# A helical minibinder on human BAZ2A

The starting design was a 73-residue minibinder that lay across a portion of human bromodomain adjacent to zinc finger domain protein 2A (BAZ2A).

Target: GSGSGDVMRRRIATPEEVRLPLQHGWRREVRIKKGSHRWQGETWYYGPCGKRMKQFPEVIKYLSRNVVHSVRREHFSFSPRMPVGDFFEERDTPEGLQWVQLSAEEIPSRIQAITGKRG

Starting binder: GSESYFYRKLAKLLKDFNEEDAILIMWQELESQEVEDESDEEYKRRMEEIFEELEKFFLENREELLKEREEQQ

In silico complex, binder last:
Amino acid sequence: GSGSGDVMRRRIATPEEVRLPLQHGWRREVRIKKGSHRWQGETWYYGPCGKRMKQFPEVIKYLSRNVVHSVRREHFSFSPRMPVGDFFEERDTPEGLQWVQLSAEEIPSRIQAITGKRG
Amino acid sequence: GSESYFYRKLAKLLKDFNEEDAILIMWQELESQEVEDESDEEYKRRMEEIFEELEKFFLENREELLKEREEQQ
């Protein structure tokens, strides 16, 4: 729809909501690997303390164990469709397989490749 | 089938999480599953239906699930 009318109140966070933790010391990273013919993305969060969380339950436990007032569990999304944070792709380089950060221009096509949204 | 899977998964989550968080965890795990050639509108509709189904499932099994959690802890 026009503007922000597509937001599901209780479930699918908007990019604006998902950006909120990044404003409070969190990082969101999406790691993209090519298989034979398909792209797959894995979302990781790093908390303000540097702790890596690879799954939503880890974020919930972190929030419950630490008094955090700036963000809520609703601000976190592990969806590869969410265009927020830093995106990295595994590529062959002269030094071997390495993670290379994607530019803003590359991200939409990689999300589309992972999700198949255009289909 | 799938009701048995949801029950067992939810029962496990309730060992470590409260009711609201357990439902959200299950829902977000299903959100990360991709359906080929799904439009944004279809995706949003599917996820809304899944959430409603999870809430209904929990309400229908609430007493059983909570009783098992207490007996196992």

All structures and changes in binding described here came from computational modelling, and none was measured.

The binder's Phe17 and Ile25 rested on a target helix around Pro57 and Ile60, while its Glu20 and Asp21 formed salt bridges with target Arg73. Trp27 on helix 2 joined Tyr43, Met47 and Phe51 on helix 3 in covering the target loop at Arg11 and Ile12. Binder Glu38 and Asp40 paired with target Arg81. Each round was made from, and compared with, the best design so far, called the parent.

## Helix 3 and the loops flanking helix 2

Round 1 changed Phe51 to Lys, and the variant was predicted to bind about as tightly as the parent, which was retained. The ring had lain against target Arg11, whereas the lysine packed on Met8 and Arg9 and hydrogen-bonded to the Met8 backbone. Binder Trp27 lost target Ile12, so gains and losses may have cancelled.

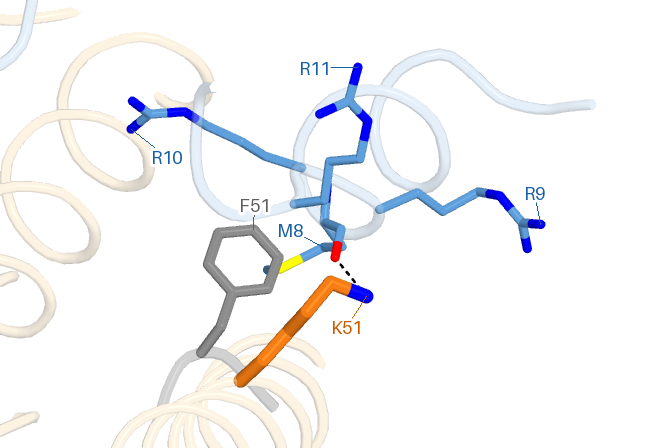
Phe51 to Lys beside target Met8, Arg9, Arg10 and Arg11, with the old side chain gray, the new one orange and the target's residues blue. In every panel, a dashed line is a polar contact in that particular model; the text goes by what most predictions agree on, which may be fewer bonds.

Round 2 combined Phe17 to Trp with Glu34 to Val, left predicted binding essentially unchanged, and was not kept. Tryptophan covered the same target Pro57, Ile60 and Lys61 as phenylalanine, and valine still touched target Thr115. The larger ring found no new partner.

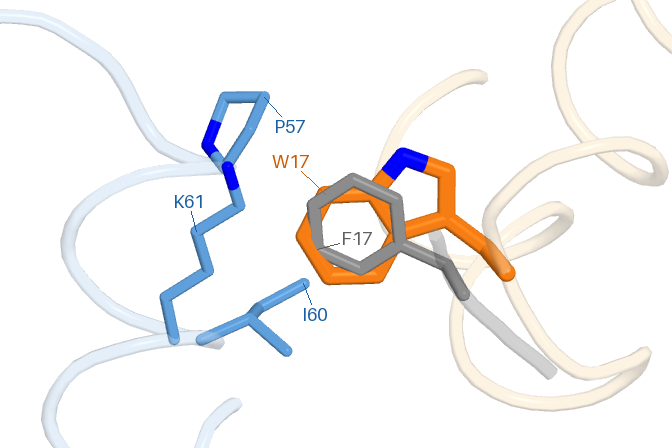
Phe17 to Trp beside target Pro57, Ile60 and Lys61.

With Phe17 to Met and Val35 to Leu in round 3, the binder was predicted to bind more weakly, and both were dropped. The variant could not be placed reliably on the target. Flexible methionine may cover the target's Pro57 patch less well than a ring, but the replacement of Val35, which had only grazed target Thr115, could also have mattered.

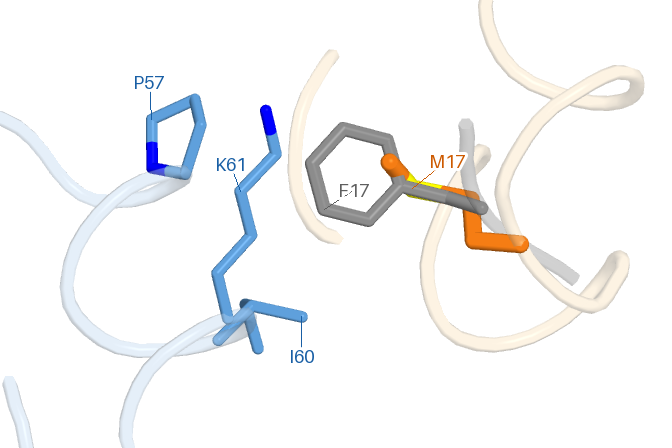
Phe17 to Met beside target Pro57, Ile60 and Lys61.

## Facing the target's Ile12, Arg73 and Met8

Round 4 replaced Tyr43 with Trp, giving a new parent that was predicted to bind more tightly. The indole kept the tyrosine's contacts with target Ile12 and Arg81 and also reached Ser79. Nearby, binder Glu31 gained target Ile12 and a hydrogen bond to Ser77, and binder Glu34 gained target Pro80. The broader ring probably bridged the two target loops better.

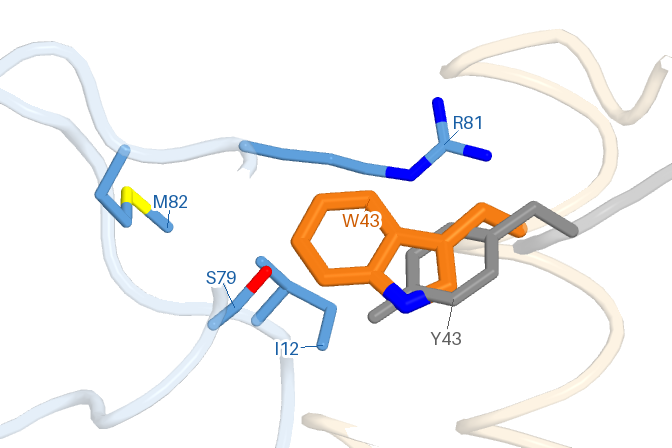
Tyr43 to Trp among target Ile12, Ser79, Arg81 and Met82.

Asp21 to Pro, in round 5, was predicted to bind far more weakly and was discarded. The aspartate had touched target Ile60 and paired with Arg73; with proline, no dependable pose emerged. Proline removes both the charge and a backbone NH, so it may have disturbed helix 2 as well as the salt bridge.

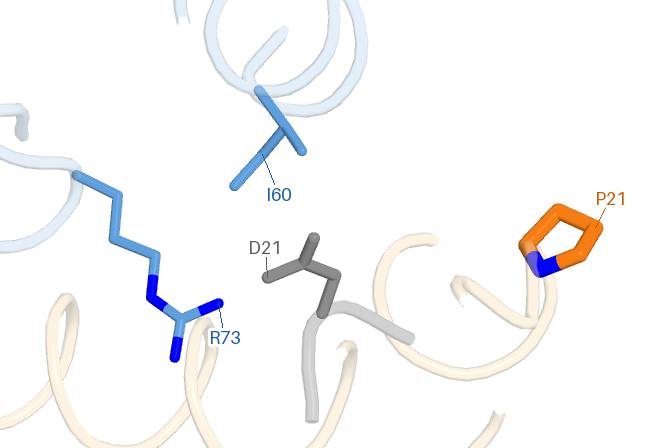
Asp21 to Pro, with the variant laid onto the earlier design's pose, beside target Ile60 and Arg73.

Round 6 tried Phe51 to Lys on the Trp43 parent. This variant was predicted to bind more weakly and was set aside. Phenylalanine had packed on target Met8 and Arg10, while lysine held only Met8, again through packing and a backbone hydrogen bond. Binder Glu31 lost target Ile12 and Ser77, and Trp43 lost Ser79. The replacement may have cost more here because it undid contacts that the starting design never had.

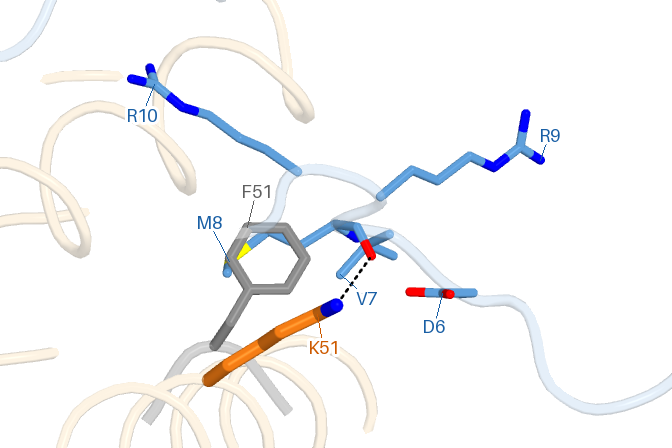
Phe51 to Lys along the target stretch from Asp6 to Arg10.

## Helix 2 and the loop after it

Round 7 paired Gln28 to His with Glu34 to Arg; the design was predicted to bind more weakly, and the parent stayed. Histidine kept target Phe56 but lacked the glutamine's hydrogen bond to the Phe76 backbone. Arg34 put a positive charge beside target Arg81, where glutamate had formed a salt bridge, and binder Glu38 also lost its hold on Arg81. Repulsion is a plausible cause, though neither replacement was tested alone.

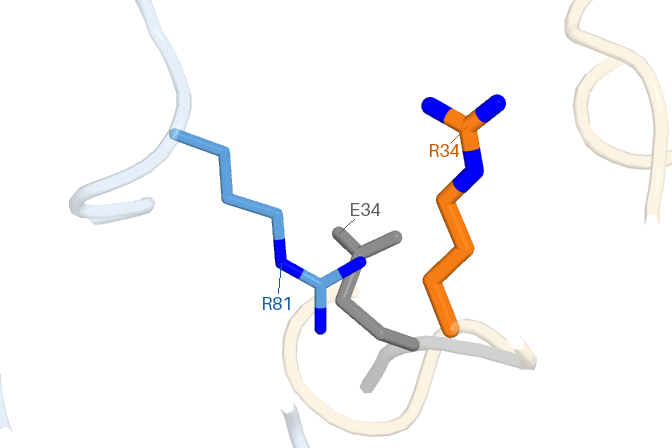
Glu34 to Arg near target Arg81, with the old binder laid onto the new pose.

Ile23 to Met, in round 8, made no appreciable difference to predicted binding and was not adopted. Neither side chain touched the target consistently. Binder Glu20 lost its salt bridge to target Arg73 and Trp43 lost target Ser79, while Gln28 gained a hydrogen bond to the target's Phe78 backbone, suggesting some give in these contacts.

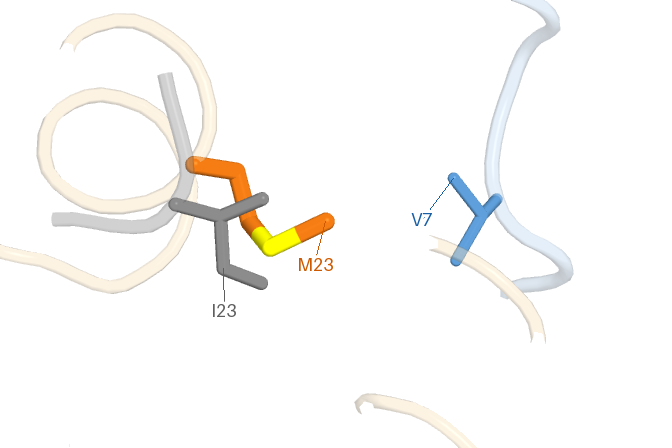
Ile23 to Met near target Val7.

In round 9, Ile25 to Leu with Ser39 to Ala was predicted to bind much more weakly, and neither was retained. Ile25 had sat against target Phe56, Pro57 and Ile60, and Ser39 had only brushed Arg81. The variant's position was uncertain. The hydrophobic patch may need isoleucine's particular branching, although losing the serine could instead have altered the binder's loop.

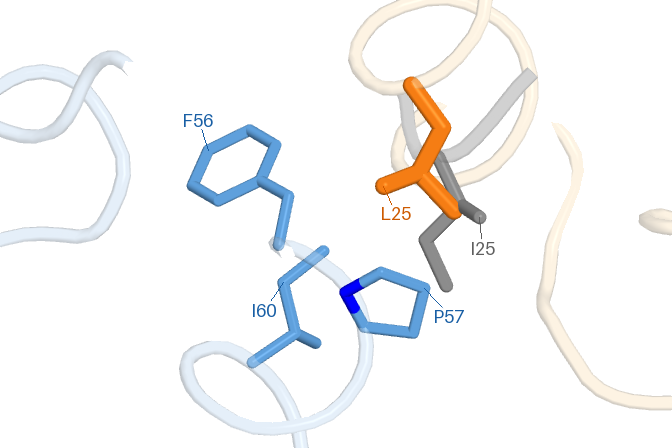
Ile25 to Leu beside target Phe56, Pro57 and Ile60.

Round 10 changed Ser32 to Met, which was also predicted to bind far more weakly and was rejected. Serine had lightly touched target Phe78, Ser79 and Pro80, and the methionine variant had no trustworthy placement. There was probably too little room for a long side chain against this loop.

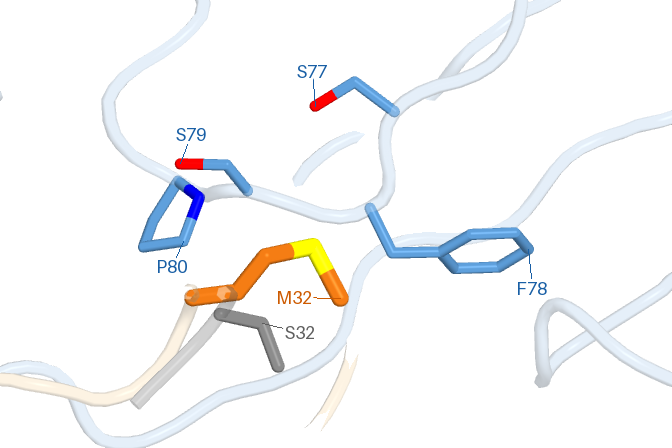
Ser32 to Met beside the target loop from Ser77 to Pro80.

## Around the target's Met8, Phe56 and Phe78

Round 11 brought Leu13 to Tyr together with Glu55 to Val. The pair was predicted to bind more tightly and was carried forward. Tyrosine just reached target Pro57, where leucine had made no lasting contact, and valine packed on target Met8, which glutamate had only skimmed. A nonpolar neighbour should suit methionine, but either replacement could have supplied the gain.

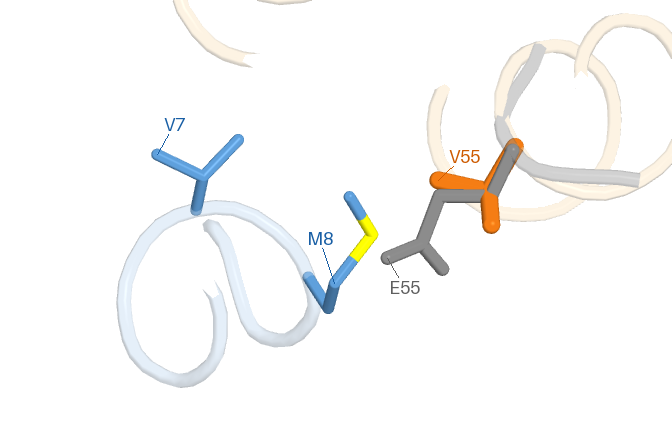
Glu55 to Val beside target Val7 and Met8.

Ser32 to Ala and Phe51 to Trp followed in round 12, and the result, predicted to bind more tightly, became the parent. Alanine kept the serine's contact with target Phe78 while staying small and favoring a helix. Tryptophan packed on target Arg9 and Arg10, as phenylalanine had, and hydrogen-bonded to the Met8 backbone. An indole offers both a flat face and a donor, which may have helped, though the two replacements were not separated.

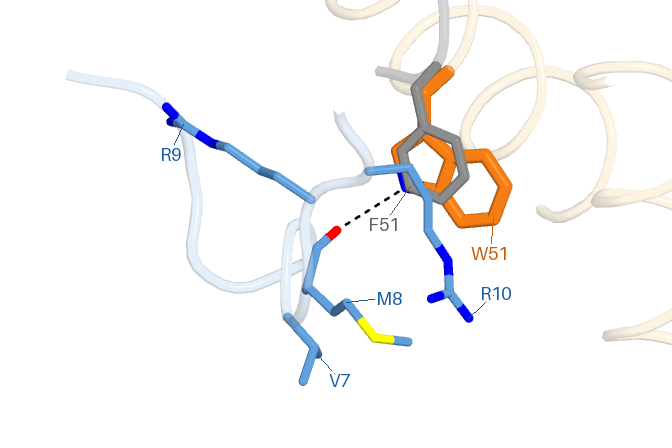
Phe51 to Trp beside target Val7, Met8, Arg9 and Arg10.

Round 13 introduced Leu24 to Phe and Glu31 to Ala; this design was predicted to bind more tightly and took over as parent. Phenylalanine kept the leucine's contacts with target Phe56 and Arg73 and extended to Arg10 and Glu74. Alanine gave up the glutamate's hydrogen bond to target Ser77 and most of its packing on Ile12 and Ser79. The ring's wider reach may have outweighed that loss, or removing a partly buried charge may itself have helped.

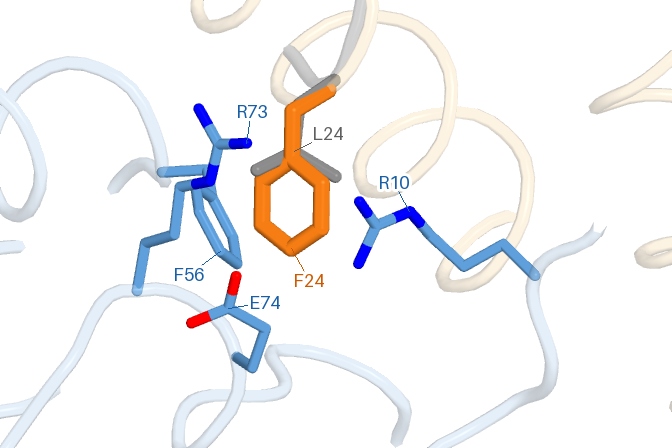
Leu24 to Phe among target Arg10, Phe56, Arg73 and Glu74.

## Helix 3 and the target's basic loops

Trp51 to Lys with Leu59 to Glu, in round 14, was predicted to bind more weakly and was not kept. Lysine hydrogen-bonded to the target backbone at Met8 and Arg10 and touched Val7, but lacked the ring's packing on Arg9 and Arg10. Glu59 bonded to target Ser4, where leucine had made no regular contact. Meanwhile binder Trp27 lost target Arg11 and Ile12, and binder Glu20 came close to the like-charged target Asp6.

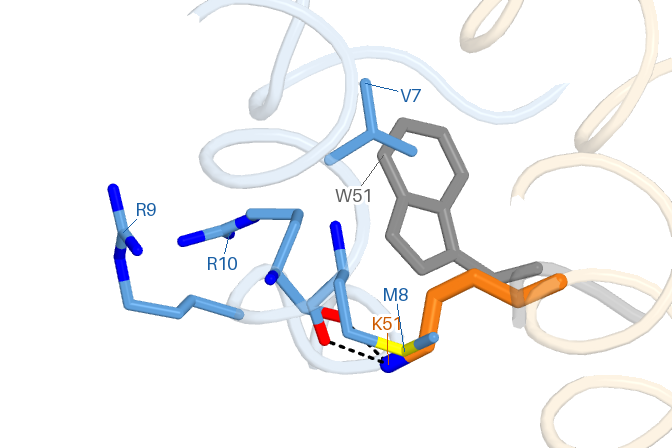
Trp51 to Lys beside target Val7, Met8, Arg9 and Arg10.

Round 15 combined Trp51 to Lys with Glu71 to Ala. It too was predicted to bind more weakly, leaving the parent in place. Position 71 stayed clear of the target with either residue, while the lysine made the same contacts as in round 14 and binder Glu20 again approached target Asp6. That pointed to position 51 as the likelier cause.

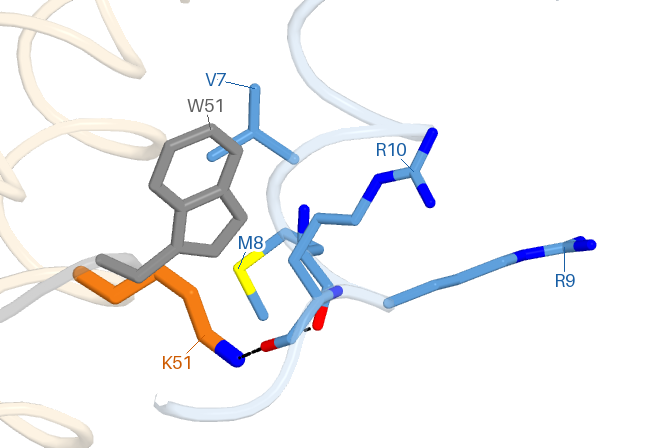
Trp51 to Lys near the target segment from Val7 to Arg10.

When round 16 joined Asp21 to Thr with Trp51 to Lys, the binder was again predicted to bind more weakly and was passed over. Threonine reduced the salt bridge with target Arg73 to a hydrogen bond and lost Ile60, although binder Asp16 gained a salt bridge to target Lys61. Lys51 sat as before. Across these pairings, its backbone hydrogen bonds seemed a poor exchange for a ring lying against arginines.

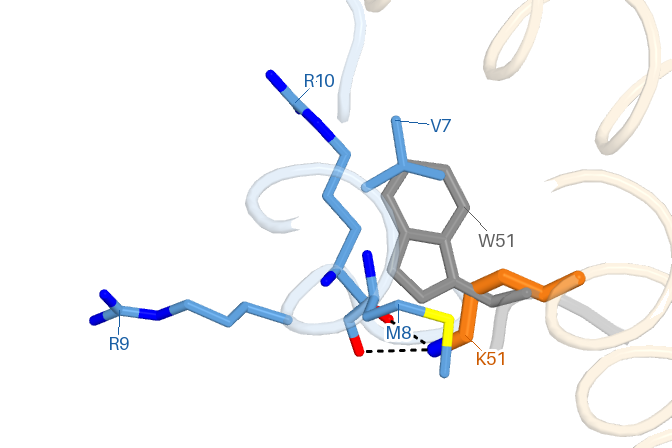
Trp51 to Lys with target Val7, Met8, Arg9 and Arg10 drawn.

Round 17 made Glu29 to Ala and Glu42 to Met, a variant that was predicted to bind far more weakly and was abandoned. Glu29 had only grazed target Pro57, but Glu42 had paired with target Lys117, and neither new residue held on to the target. Binder Glu34 also lost target Pro80 and its salt bridge to Arg81. Removing two acids opposite a basic surface probably contributed, though their shares are unknown.

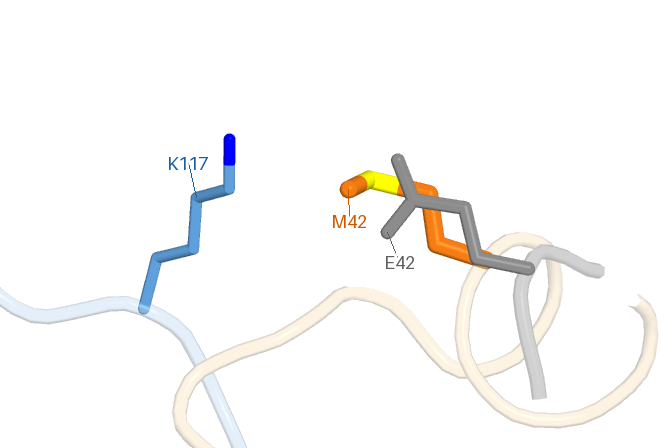
Glu42 to Met near target Lys117.

Round 18 changed Trp43 to Tyr, which was predicted to bind more weakly, so tryptophan stayed. Tyrosine kept target Ile12 and Arg81 but fell short of Ser79. This mirrored round 4 and supported the larger ring in a different parent.

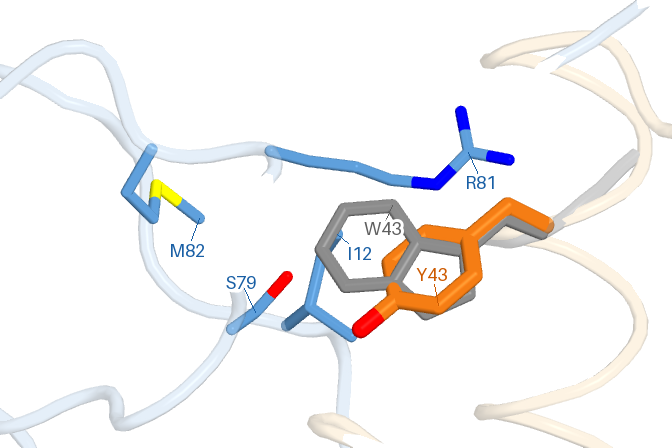
Trp43 to Tyr among target Ile12, Ser79, Arg81 and Met82.

## What the target wants from a binder

The best design came from round 13 and carried Tyr13, Phe24, Ala31, Ala32, Trp43, Trp51 and Val55. It was predicted to bind far more tightly than the start, with a confidently modelled interface.

Final binder: GSESYFYRKLAKYLKDFNEEDAIFIMWQELAAQEVEDESDEEWKRRMEEIWEELVKFFLENREELLKEREEQQ

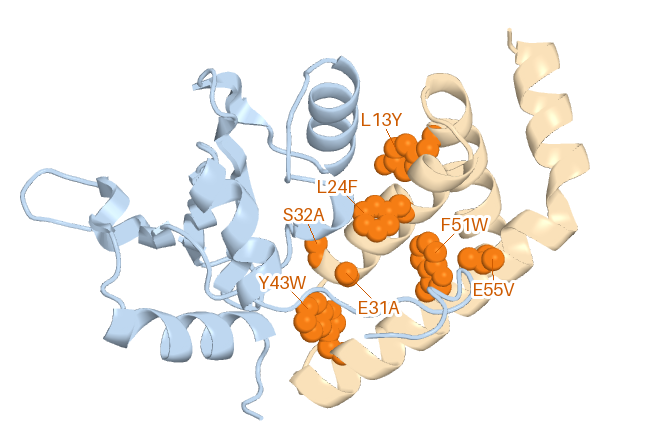
The final complex, with the target pale blue, the binder pale orange and the side chains that differ from the start as orange spheres.

The predictions favored broad aromatic side chains against the target's arginine-rich loops. The clearest case was binder Trp43, spanning target Ile12, Ser79 and Arg81. Trp51 along target Met8 to Arg10 and Phe24 between target Arg10, Phe56 and Arg73 fitted the pattern, though each arrived with another replacement. Binder Trp27 and Met47 also covered target Ile12, while a ring at binder position 17 and isoleucine at 25 served the Pro57 and Ile60 patch.

Around this packing, the predictions favored binder acids facing target bases: Asp21 for Arg73; Glu34, Glu38 and Asp40 for Arg81; and Glu42 for Lys117. Binder position 32 did best with a small residue against target Phe78. The models argued against a long side chain there, proline at 21 and lysine in place of the ring at 51, and, on evidence from paired replacements, against removing those acids or putting a positive charge beside target Arg81.